A tryptophan, the only one in the target, sits on a helix at the binding site, with a proline, glutamates and an alanine nearby and a short strand and loops alongside. The target is a DUF4089 domain-containing protein from Azospirillum, possibly just one domain of it, and the binder is a nanobody of 114 residues.

Target sequence: MPIRYDADLARFEAACTVEDALPLAEWLEATAVPRVDLSACTELHTALLQLLMAARPVVAAGPEDAFLGRVIPLPPTGP

Starting nanobody: QVQLVESGGGLVQVGGSLRLSCVVSGSTGSYNILGWYRQAPGKRREMVADIFSSGYTNYAGSVKGRFTISRDNAKKTSYLQMNNVKPEDTGVYYCRLLNREDYWGQGTQVTVSS

Backbone model:
């Protein structure tokens, strides 16, 4: 699975597609203070981006991929 | 009040099988995640498996293909079927419910012997 969920942290790994949308939506709803790690994400389907924009989880690490870093408007939340 | 009660732990031989159960008393909420975590002595608690209310499942790599998580939403119960157990599966297994709040059971000991 390209998204791995561990408590309040979701790690996006490799290509994340529309098939990940339902579990991501459920996890975002179930988690009071969701945190996401985008560092290993290489592709992010628009449906997933829309879920992240709506929920505005804590971004523990932004994408290391330069293109995704330019198109994802959710900067990492410190430190 | 939400309480989680684990059962089914015990002694199991290497290569054997064991089934853990977790019953939730109280409200689970509409969107929730039931999970199993484990902790071996001297190690951090680690995720074993999660199952979402829709049936979507998530497994740690070390147990994938050997363990199966399932749930019965009507009974508010999750199950962890442990097959082909190995010595490294020894530890205390904790049931977890996430529904905006984070709830844990008290744990059930699983000991894998040769």
């Amino acid at each position: 699975m390209p998204i791995r969920y561990d408590a309040d942290l979701a790690r996006f790994e490799a290509a994340c597609t529309v098939e990940d949308a339902l579990p991501l939506a459920e996890w975002l709803e179930a988690t009071a203070v969701p945190r996401v790690d985008l560092s290993a994400c290489t592709e992010l389907h628009t449906a997933l981006l829309q879920l992240l924009m709506a929920a505005r989880p804590v971004v523990a690490a932004g994408p290391e991929d330069a293109f995704l870093g330019r198109v994802i408007p959710l900067p990492p939340t410190g430190p | 009040q939400v309480q989680l009660v684990e059962s089914g732990g015990g002694l199991v031989q290497v290569g054997g099988s064991l089934r853990l159960s977790c019953v939730v008393s109280g409200s689970t909420g509409s969107y929730n995640i039931l999970g199993w975590y484990r902790q071996a002595p001297g190690k951090r608690r680690e995720m074993v498996a999660d199952i979402f209310s829709s049936g979507y499942t998530n497994y740690a790599g070390s147990v994938k293909g050997r363990f199966t998580i399932s749930r019965d939403n009507a009974k508010k119960t999750s199950y962890l079927q442990m097959n082909n157990v190995k010595p490294e599966d020894t530890g205390v297994y904790y049931c977890r419910l996430l529904n905006r709040e984070d709830y844990w059971g008290q744990g059930t000991q699983v000991t894998v012997s040769s």

All structures and affinity changes here come from a computer model assessing predicted interfaces, and none is measured. Residues are numbered sequentially along each chain, not by an antibody scheme.

At the start, the binder's I33 and F52 lie against the target's W27, while its S53 and S54 hydrogen-bond to the target's E26. CDR3 reaches the end of the helix around target A30. Mutations always refer to the binder, and each variant is built on and compared with the running best, initially the starting nanobody.

## Variant 1: S53T+Y56N

S53T+Y56N sharply decreases predicted affinity. In CDR2, S53 hydrogen-bonds to target E26 and Y56 rests on target M1 and P23, but the variant cannot be placed reliably on the target. Threonine adds a branch beside a hydrogen bond, and asparagine replaces a broad ring with a small polar group. Either could be responsible.

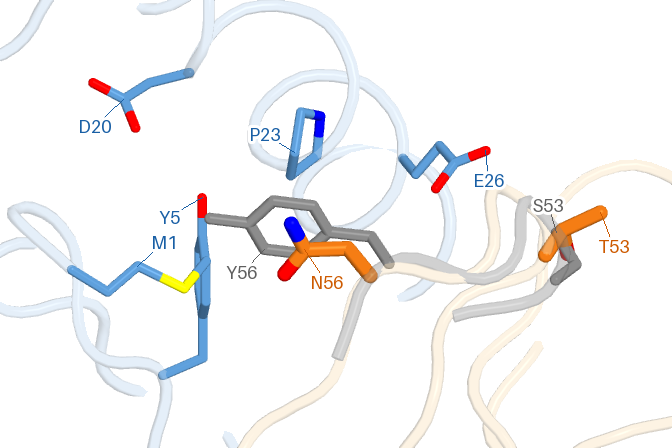
Y56N and S53T near target M1, Y5, P23 and E26, with old side chains in gray, new ones in orange and target residues in blue. Only one of the repeated predictions is pictured each time, with dashes for its possible hydrogen bonds; the text follows the consensus of the predictions, so the two can differ.

## Variant 2: Y31T+Y56F

Y31T+Y56F is expected to enhance affinity. In CDR1, Y31 lies against target E29, whereas the smaller threonine touches both E26 and E29. At position 56, the ring loses its hydroxyl and shifts from target M1 and P23 to Y5 and P23, a plausible home for a nonpolar ring. The two effects cannot be separated, and both mutations enter the running best.

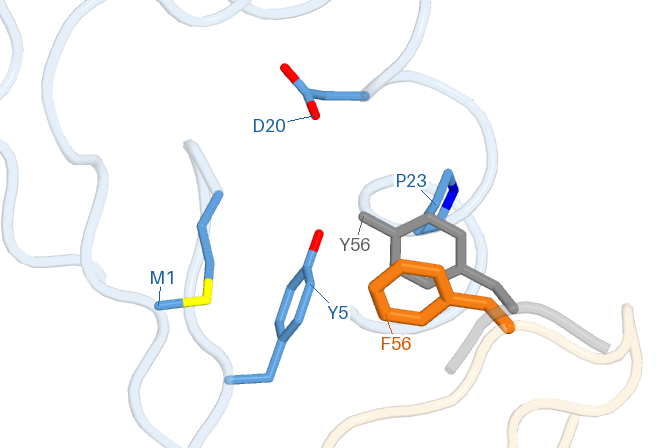
Y56F beside target M1, Y5, D20 and P23.

## Variant 3: S54H+F56Y

With S54H+F56Y, predicted affinity falls steeply. S54 bonds to target E26 through both backbone and side chain. Histidine keeps a hydrogen bond and touches target L22, but the backbone bond now comes from neighboring S53. Y56 contacts target M1, Y5 and P23. A bulky histidine may disturb the loop's fit around the glutamate, though the restored tyrosine may share the cost.

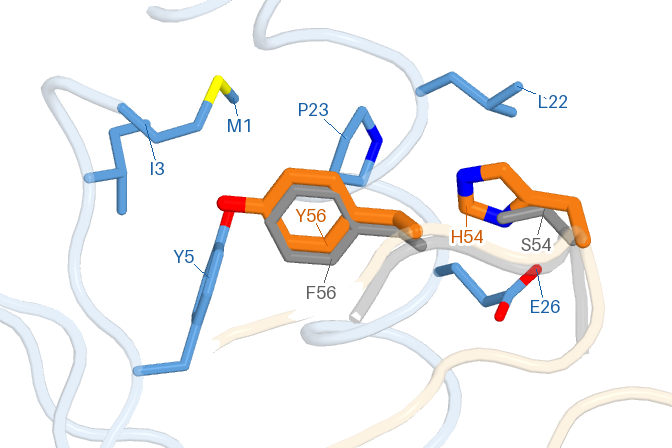
F56Y and S54H with target M1, Y5, L22, P23 and E26.

## Variant 4: N99Q

N99Q decreases predicted affinity. Both amides only graze target A30 from CDR3. Farther away, binder S53 loses its hydrogen bond to target E26, and S54 picks up a contact with target L22. The local contacts do not explain the decrease.

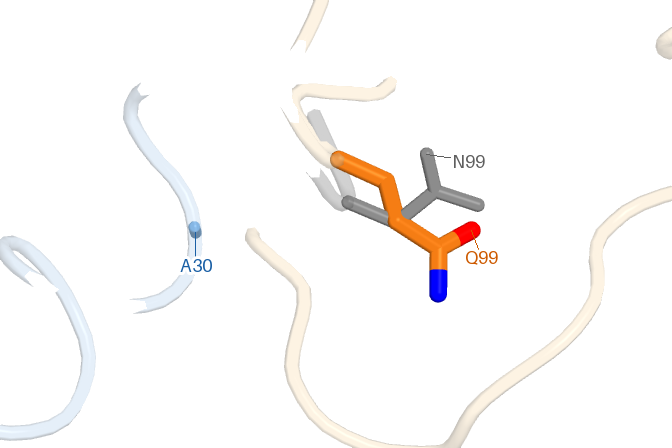
N99Q near target A30.

## Variant 5: L98I

L98I leaves predicted affinity essentially unchanged, so leucine stays. In CDR3, L98 brushes target A30 and T31, and isoleucine brushes only A30. Reshaping a hydrophobic side chain that makes so little contact apparently matters little. The bond from binder S53 to target E26 disappears here too, suggesting that it is dispensable.

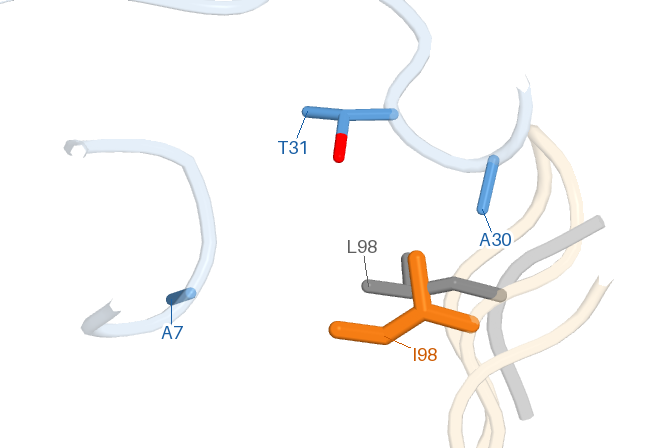
L98I with target A7, A30 and T31.

## Variant 6: I33A

I33A is expected to reduce affinity greatly. I33, in CDR1, nestles against target W27 and A30, and with alanine the model finds no convincing binding position. A lone methyl probably cannot reach far enough to cover the tryptophan. This single mutation marks I33 as a likely hydrophobic anchor.

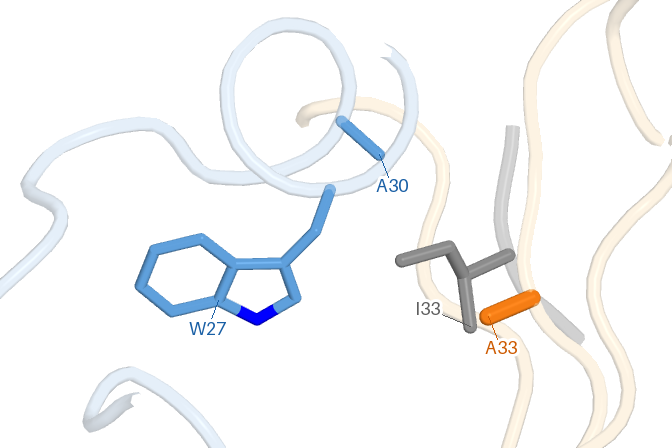
I33A facing target W27 and A30.

## Variant 7: F52W

Predicted affinity decreases with F52W. The CDR2 phenylalanine sits among target Y5, P23, E26 and W27, and tryptophan touches the same residues. However, binder N58 loses its hydrogen bond to the backbone of target Y5. The larger ring may push that part of the binder off the strand, so extra hydrophobic bulk need not help.

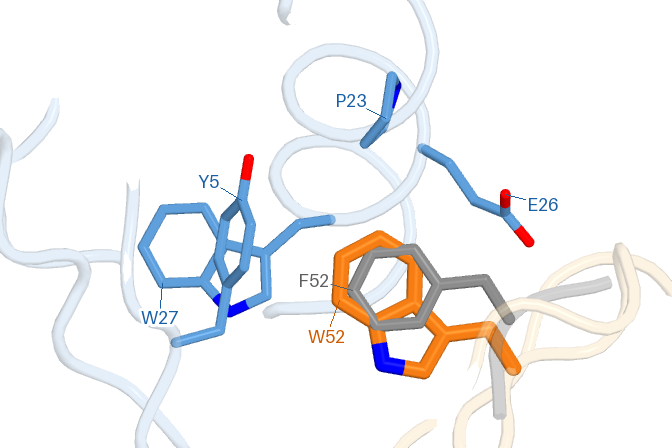
F52W among target Y5, P23, E26 and W27.

## Variant 8: F52I+S54A

F52I+S54A brings a large drop in predicted affinity, and no dependable complex emerges. Isoleucine removes the flat ring lying against target Y5, P23, E26 and W27, while alanine removes the hydroxyl that bonds to E26. Packing and hydrogen bonding probably both suffer, in unknown proportions.

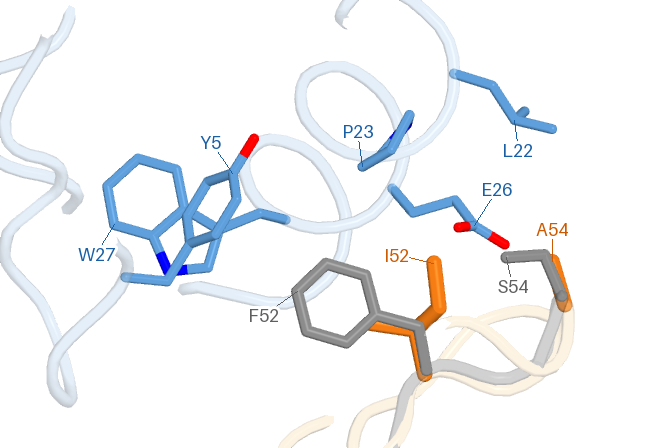
F52I and S54A laid onto the earlier design's pose, with target Y5, L22, P23, E26 and W27.

## Variant 9: N32F+N99R

N32F+N99R is expected to reduce affinity. In CDR1, N32 skims target A30, whereas phenylalanine makes no lasting contact. Arginine at 99 remains as marginal to A30 as asparagine. Binder S53 gains a backbone bond to target E26, and S54 touches target L22. Neither larger side chain finds a new partner, but the contacts offer no clear cause for the loss.

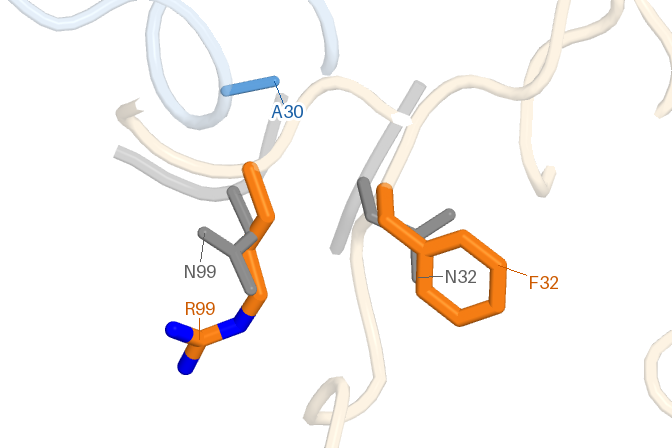
N99R and N32F near target A30.

## Variant 10: F56H+N99Q

Predicted affinity decreases markedly with F56H+N99Q. Previously F56 covers target Y5 and P23 and N99 grazes A30; now the binder's placement is uncertain. N99Q alone causes a milder decrease, which suggests that the smaller, more polar histidine ring adds to the damage.

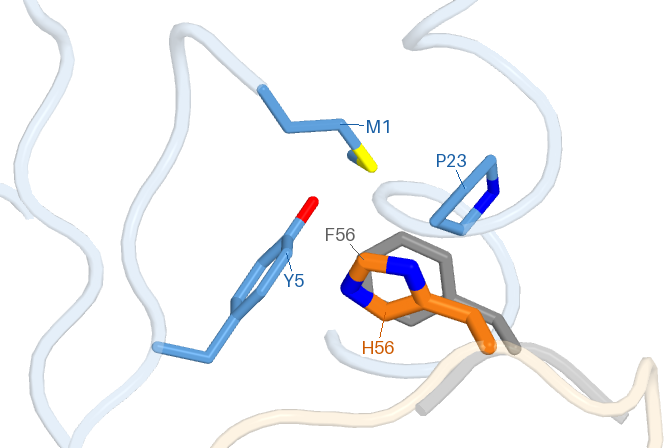
F56H beside target M1, Y5 and P23.

## Variant 11: F56M

F56M on its own is expected to weaken binding substantially. The ring against target Y5 and P23 becomes a flexible chain, and the model no longer settles on a complex. Methionine is hydrophobic too, so greasiness alone seems insufficient. Tyrosine and proline both pack well against flat aromatic faces, which probably explains the preference.

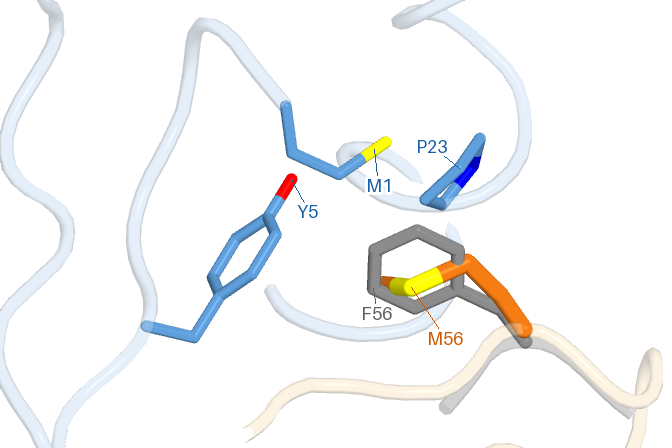
F56M with target M1, Y5 and P23.

## Variant 12: S54D+N58S

S54D+N58S greatly decreases predicted affinity, leaving no trustworthy binding arrangement. Aspartate puts a negative charge where serine donates a hydrogen bond to the negative target E26, so repulsion is likely. Serine at 58 may also be too short to reach the backbone of target Y5 as asparagine does. Neither explanation is tested separately.

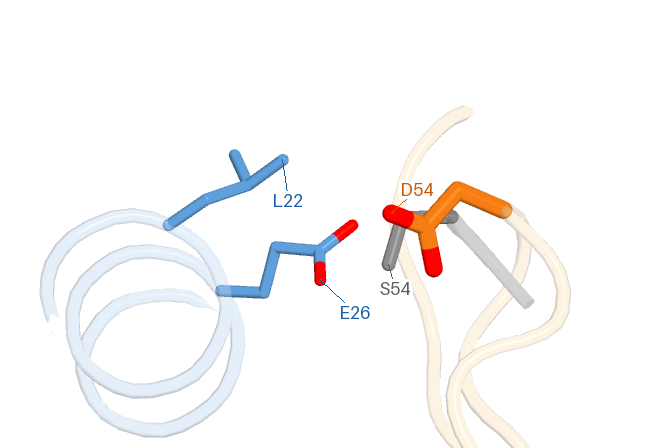
S54D laid onto the earlier design's pose, near target L22 and E26.

## Variant 13: L98K+N99Q

Predicted affinity increases with L98K+N99Q, and the pair joins the running best. Where leucine merely brushes target A30 and T31, lysine lies along them, hydrogen-bonds to T31 and the backbone of A7, and forms a salt bridge with D8. Binder R96 also pairs with D8, although binder D102 comes close to that like charge and R100 loses a bond to the backbone of target E29.

Q99 still only grazes A30, and that mutation is unfavorable alone, so lysine is the likely source of the gain. Its hydrocarbon stem can pack while its charged tip reaches the acidic loop.

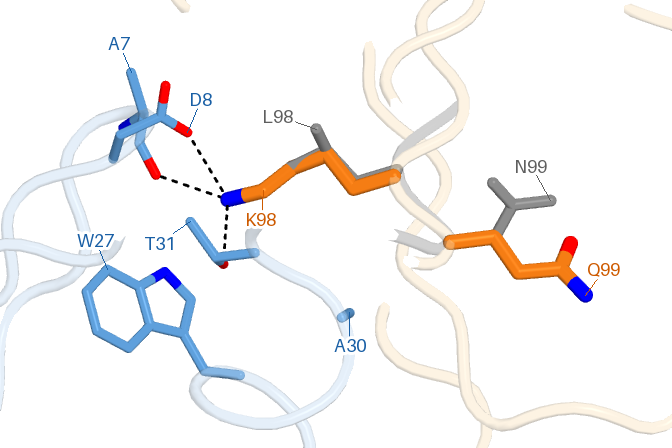
L98K and N99Q with target A7, D8, W27, A30 and T31.

## Variant 14: R96E+R100N

R96E+R100N is expected to reduce affinity severely. Glutamate at 96 gives up the salt bridge to target D8 and has no stable contact, while binder K98 loses its bond to target T31. Position 100 keeps its backbone-to-backbone bond with target A30, which needs no particular side chain. Charge reversal near D8 is the more evident explanation, but losing R100 may contribute.

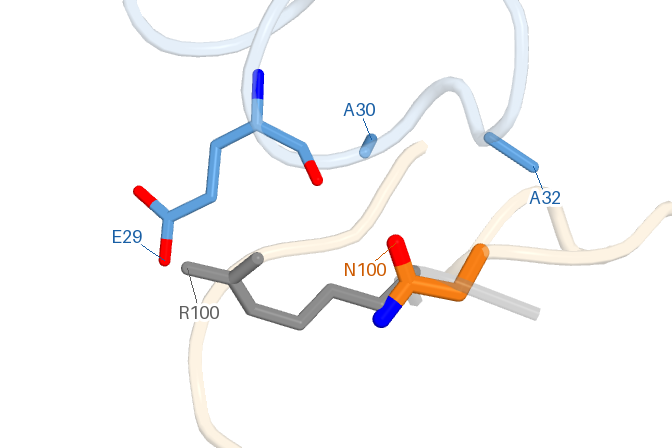
R100N near target E29, A30 and A32.

## Variant 15: D102S

D102S makes no appreciable difference to predicted affinity and is not kept. Serine removes the CDR3 negative charge near target D8 and makes no persistent contact itself. Binder R100 gains bonds to the backbone of target L28, E29 and T31. Relieving an apparent repulsion and adding hydrogen bonds thus need not improve a prediction.

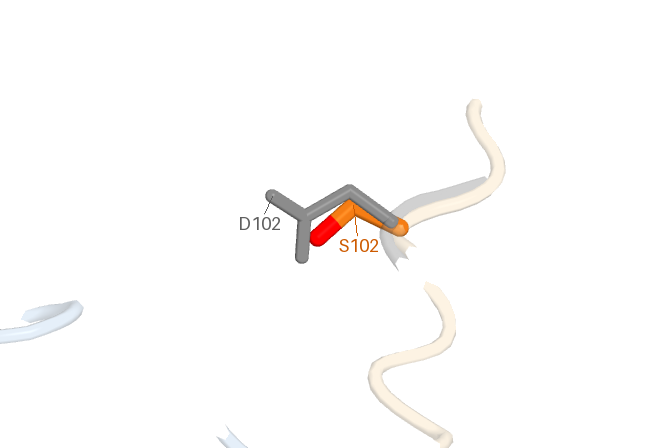
D102S, with no target residue close enough to be drawn.

## Variant 16: T31S+F56H

T31S+F56H lowers predicted affinity considerably. In the running best, binder T31 touches target E26 and E29 and hydrogen-bonds to E29; serine keeps only the E29 interactions. Histidine at 56 contacts target M1 and P23 but leaves Y5. Binder N58 also stops packing against Y5, and Y37 against target A7, while R100 gains contacts around the helix end. The retreat from the strand fits the earlier losses at position 56, though serine's share is unknown.

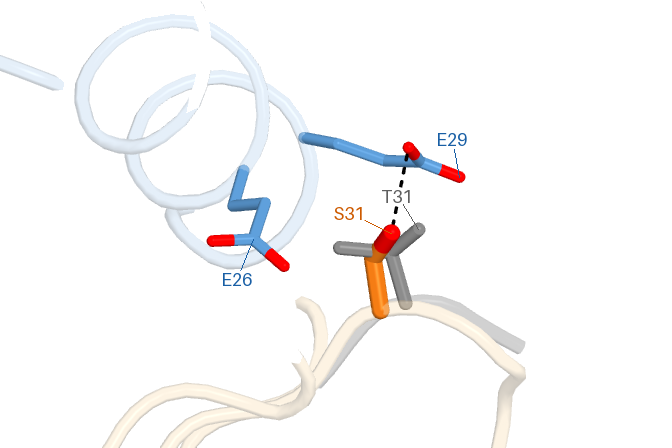
T31S beside target E26 and E29.

## Variant 17: T31N

Predicted affinity holds about level with T31N, and threonine is retained. Asparagine keeps the packing and hydrogen bond with target E29 but no longer touches E26, while binder framework residue M47 meets target A7. Position 31 appears to accept more than one small polar side chain.

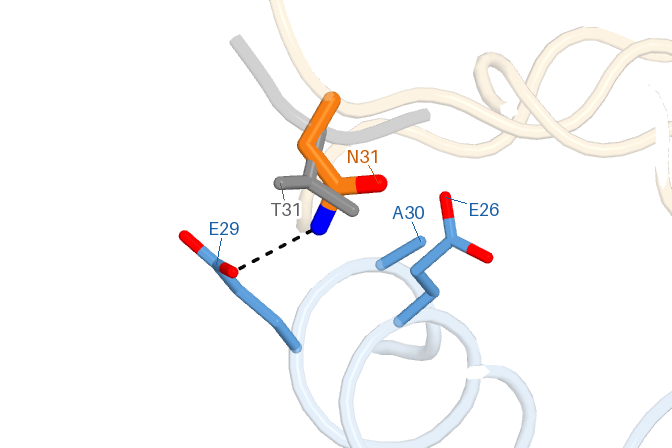
T31N with target E26, E29 and A30.

## Variant 18: K98H

K98H is expected to reduce affinity sharply. Histidine still lies against target A30 and T31 and bonds to T31, but it loses the bond to the A7 backbone and the salt bridge to D8. Binder R96 loses its D8 bridge as well. Histidine is shorter and mostly uncharged, so this single mutation suggests that lysine's value lies in delivering positive charge to that loop.

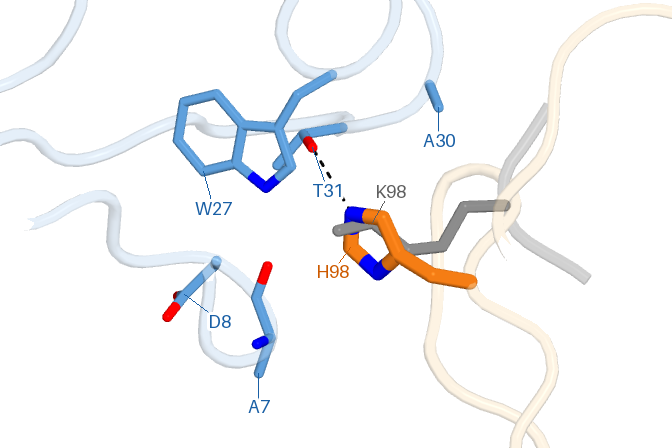
K98H among target A7, D8, W27, A30 and T31.

## Variant 19: T28I

T28I increases predicted affinity and is carried forward. Neither threonine nor isoleucine at this CDR1 position makes sustained contact with the target. An effect on loop shape is conceivable, but the contacts do not account for the gain.

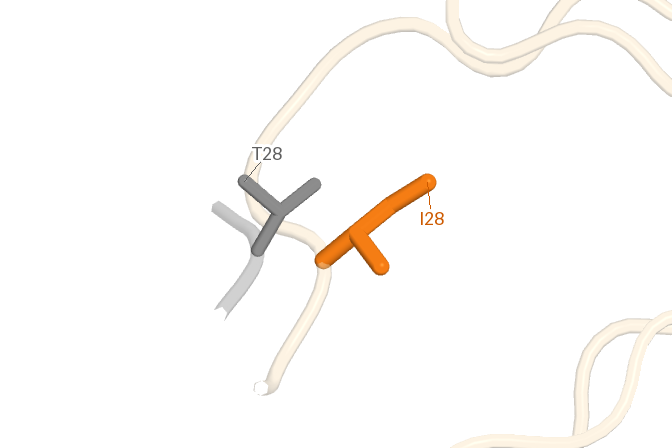
T28I, with no target residue near enough to be shown.

## What this target wants

The best design overall is variant 19, carrying T28I+Y31T+Y56F+L98K+N99Q. Its interface is modelled with confidence, and its predicted affinity is far above that of the start.

Final nanobody: QVQLVESGGGLVQVGGSLRLSCVVSGSIGSTNILGWYRQAPGKRREMVADIFSSGFTNYAGSVKGRFTISRDNAKKTSYLQMNNVKPEDTGVYYCRLKQREDYWGQGTQVTVSS

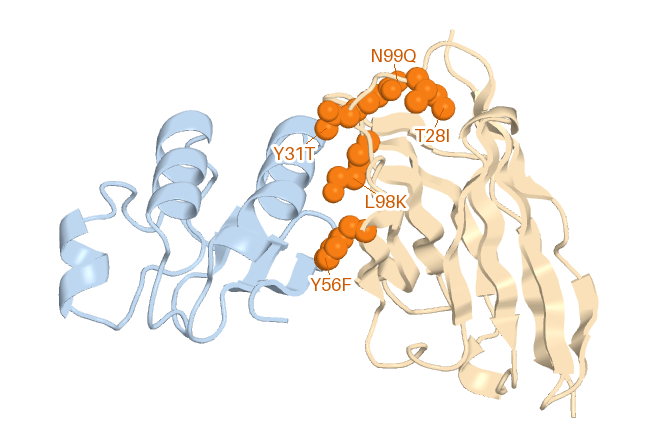
The final complex, with the target in pale blue, the binder in pale orange and side chains that differ from the start as orange spheres.

The predictions favor a closely fitted hydrophobic center: binder I33 against target W27 and A30, F52 among target Y5, P23, E26 and W27, and F56 over target M1, Y5 and P23. Around it, they favor a small hydrogen-bond donor at binder 54 for target E26, asparagine at 58 for the Y5 backbone, and threonine or asparagine at 31 beside target E29. Target D8 is best met by long, positive side chains, K98 and probably R96. I28 is favored too, for reasons the interface does not reveal.

The predictions argue against shrinking I33, enlarging F52, replacing the ring at 56 with a flexible or more polar group, and removing the positive charge at 98. Acidic residues facing target E26 or D8 from binder positions 54 and 96 also look unfavorable, although that evidence comes only from paired mutations.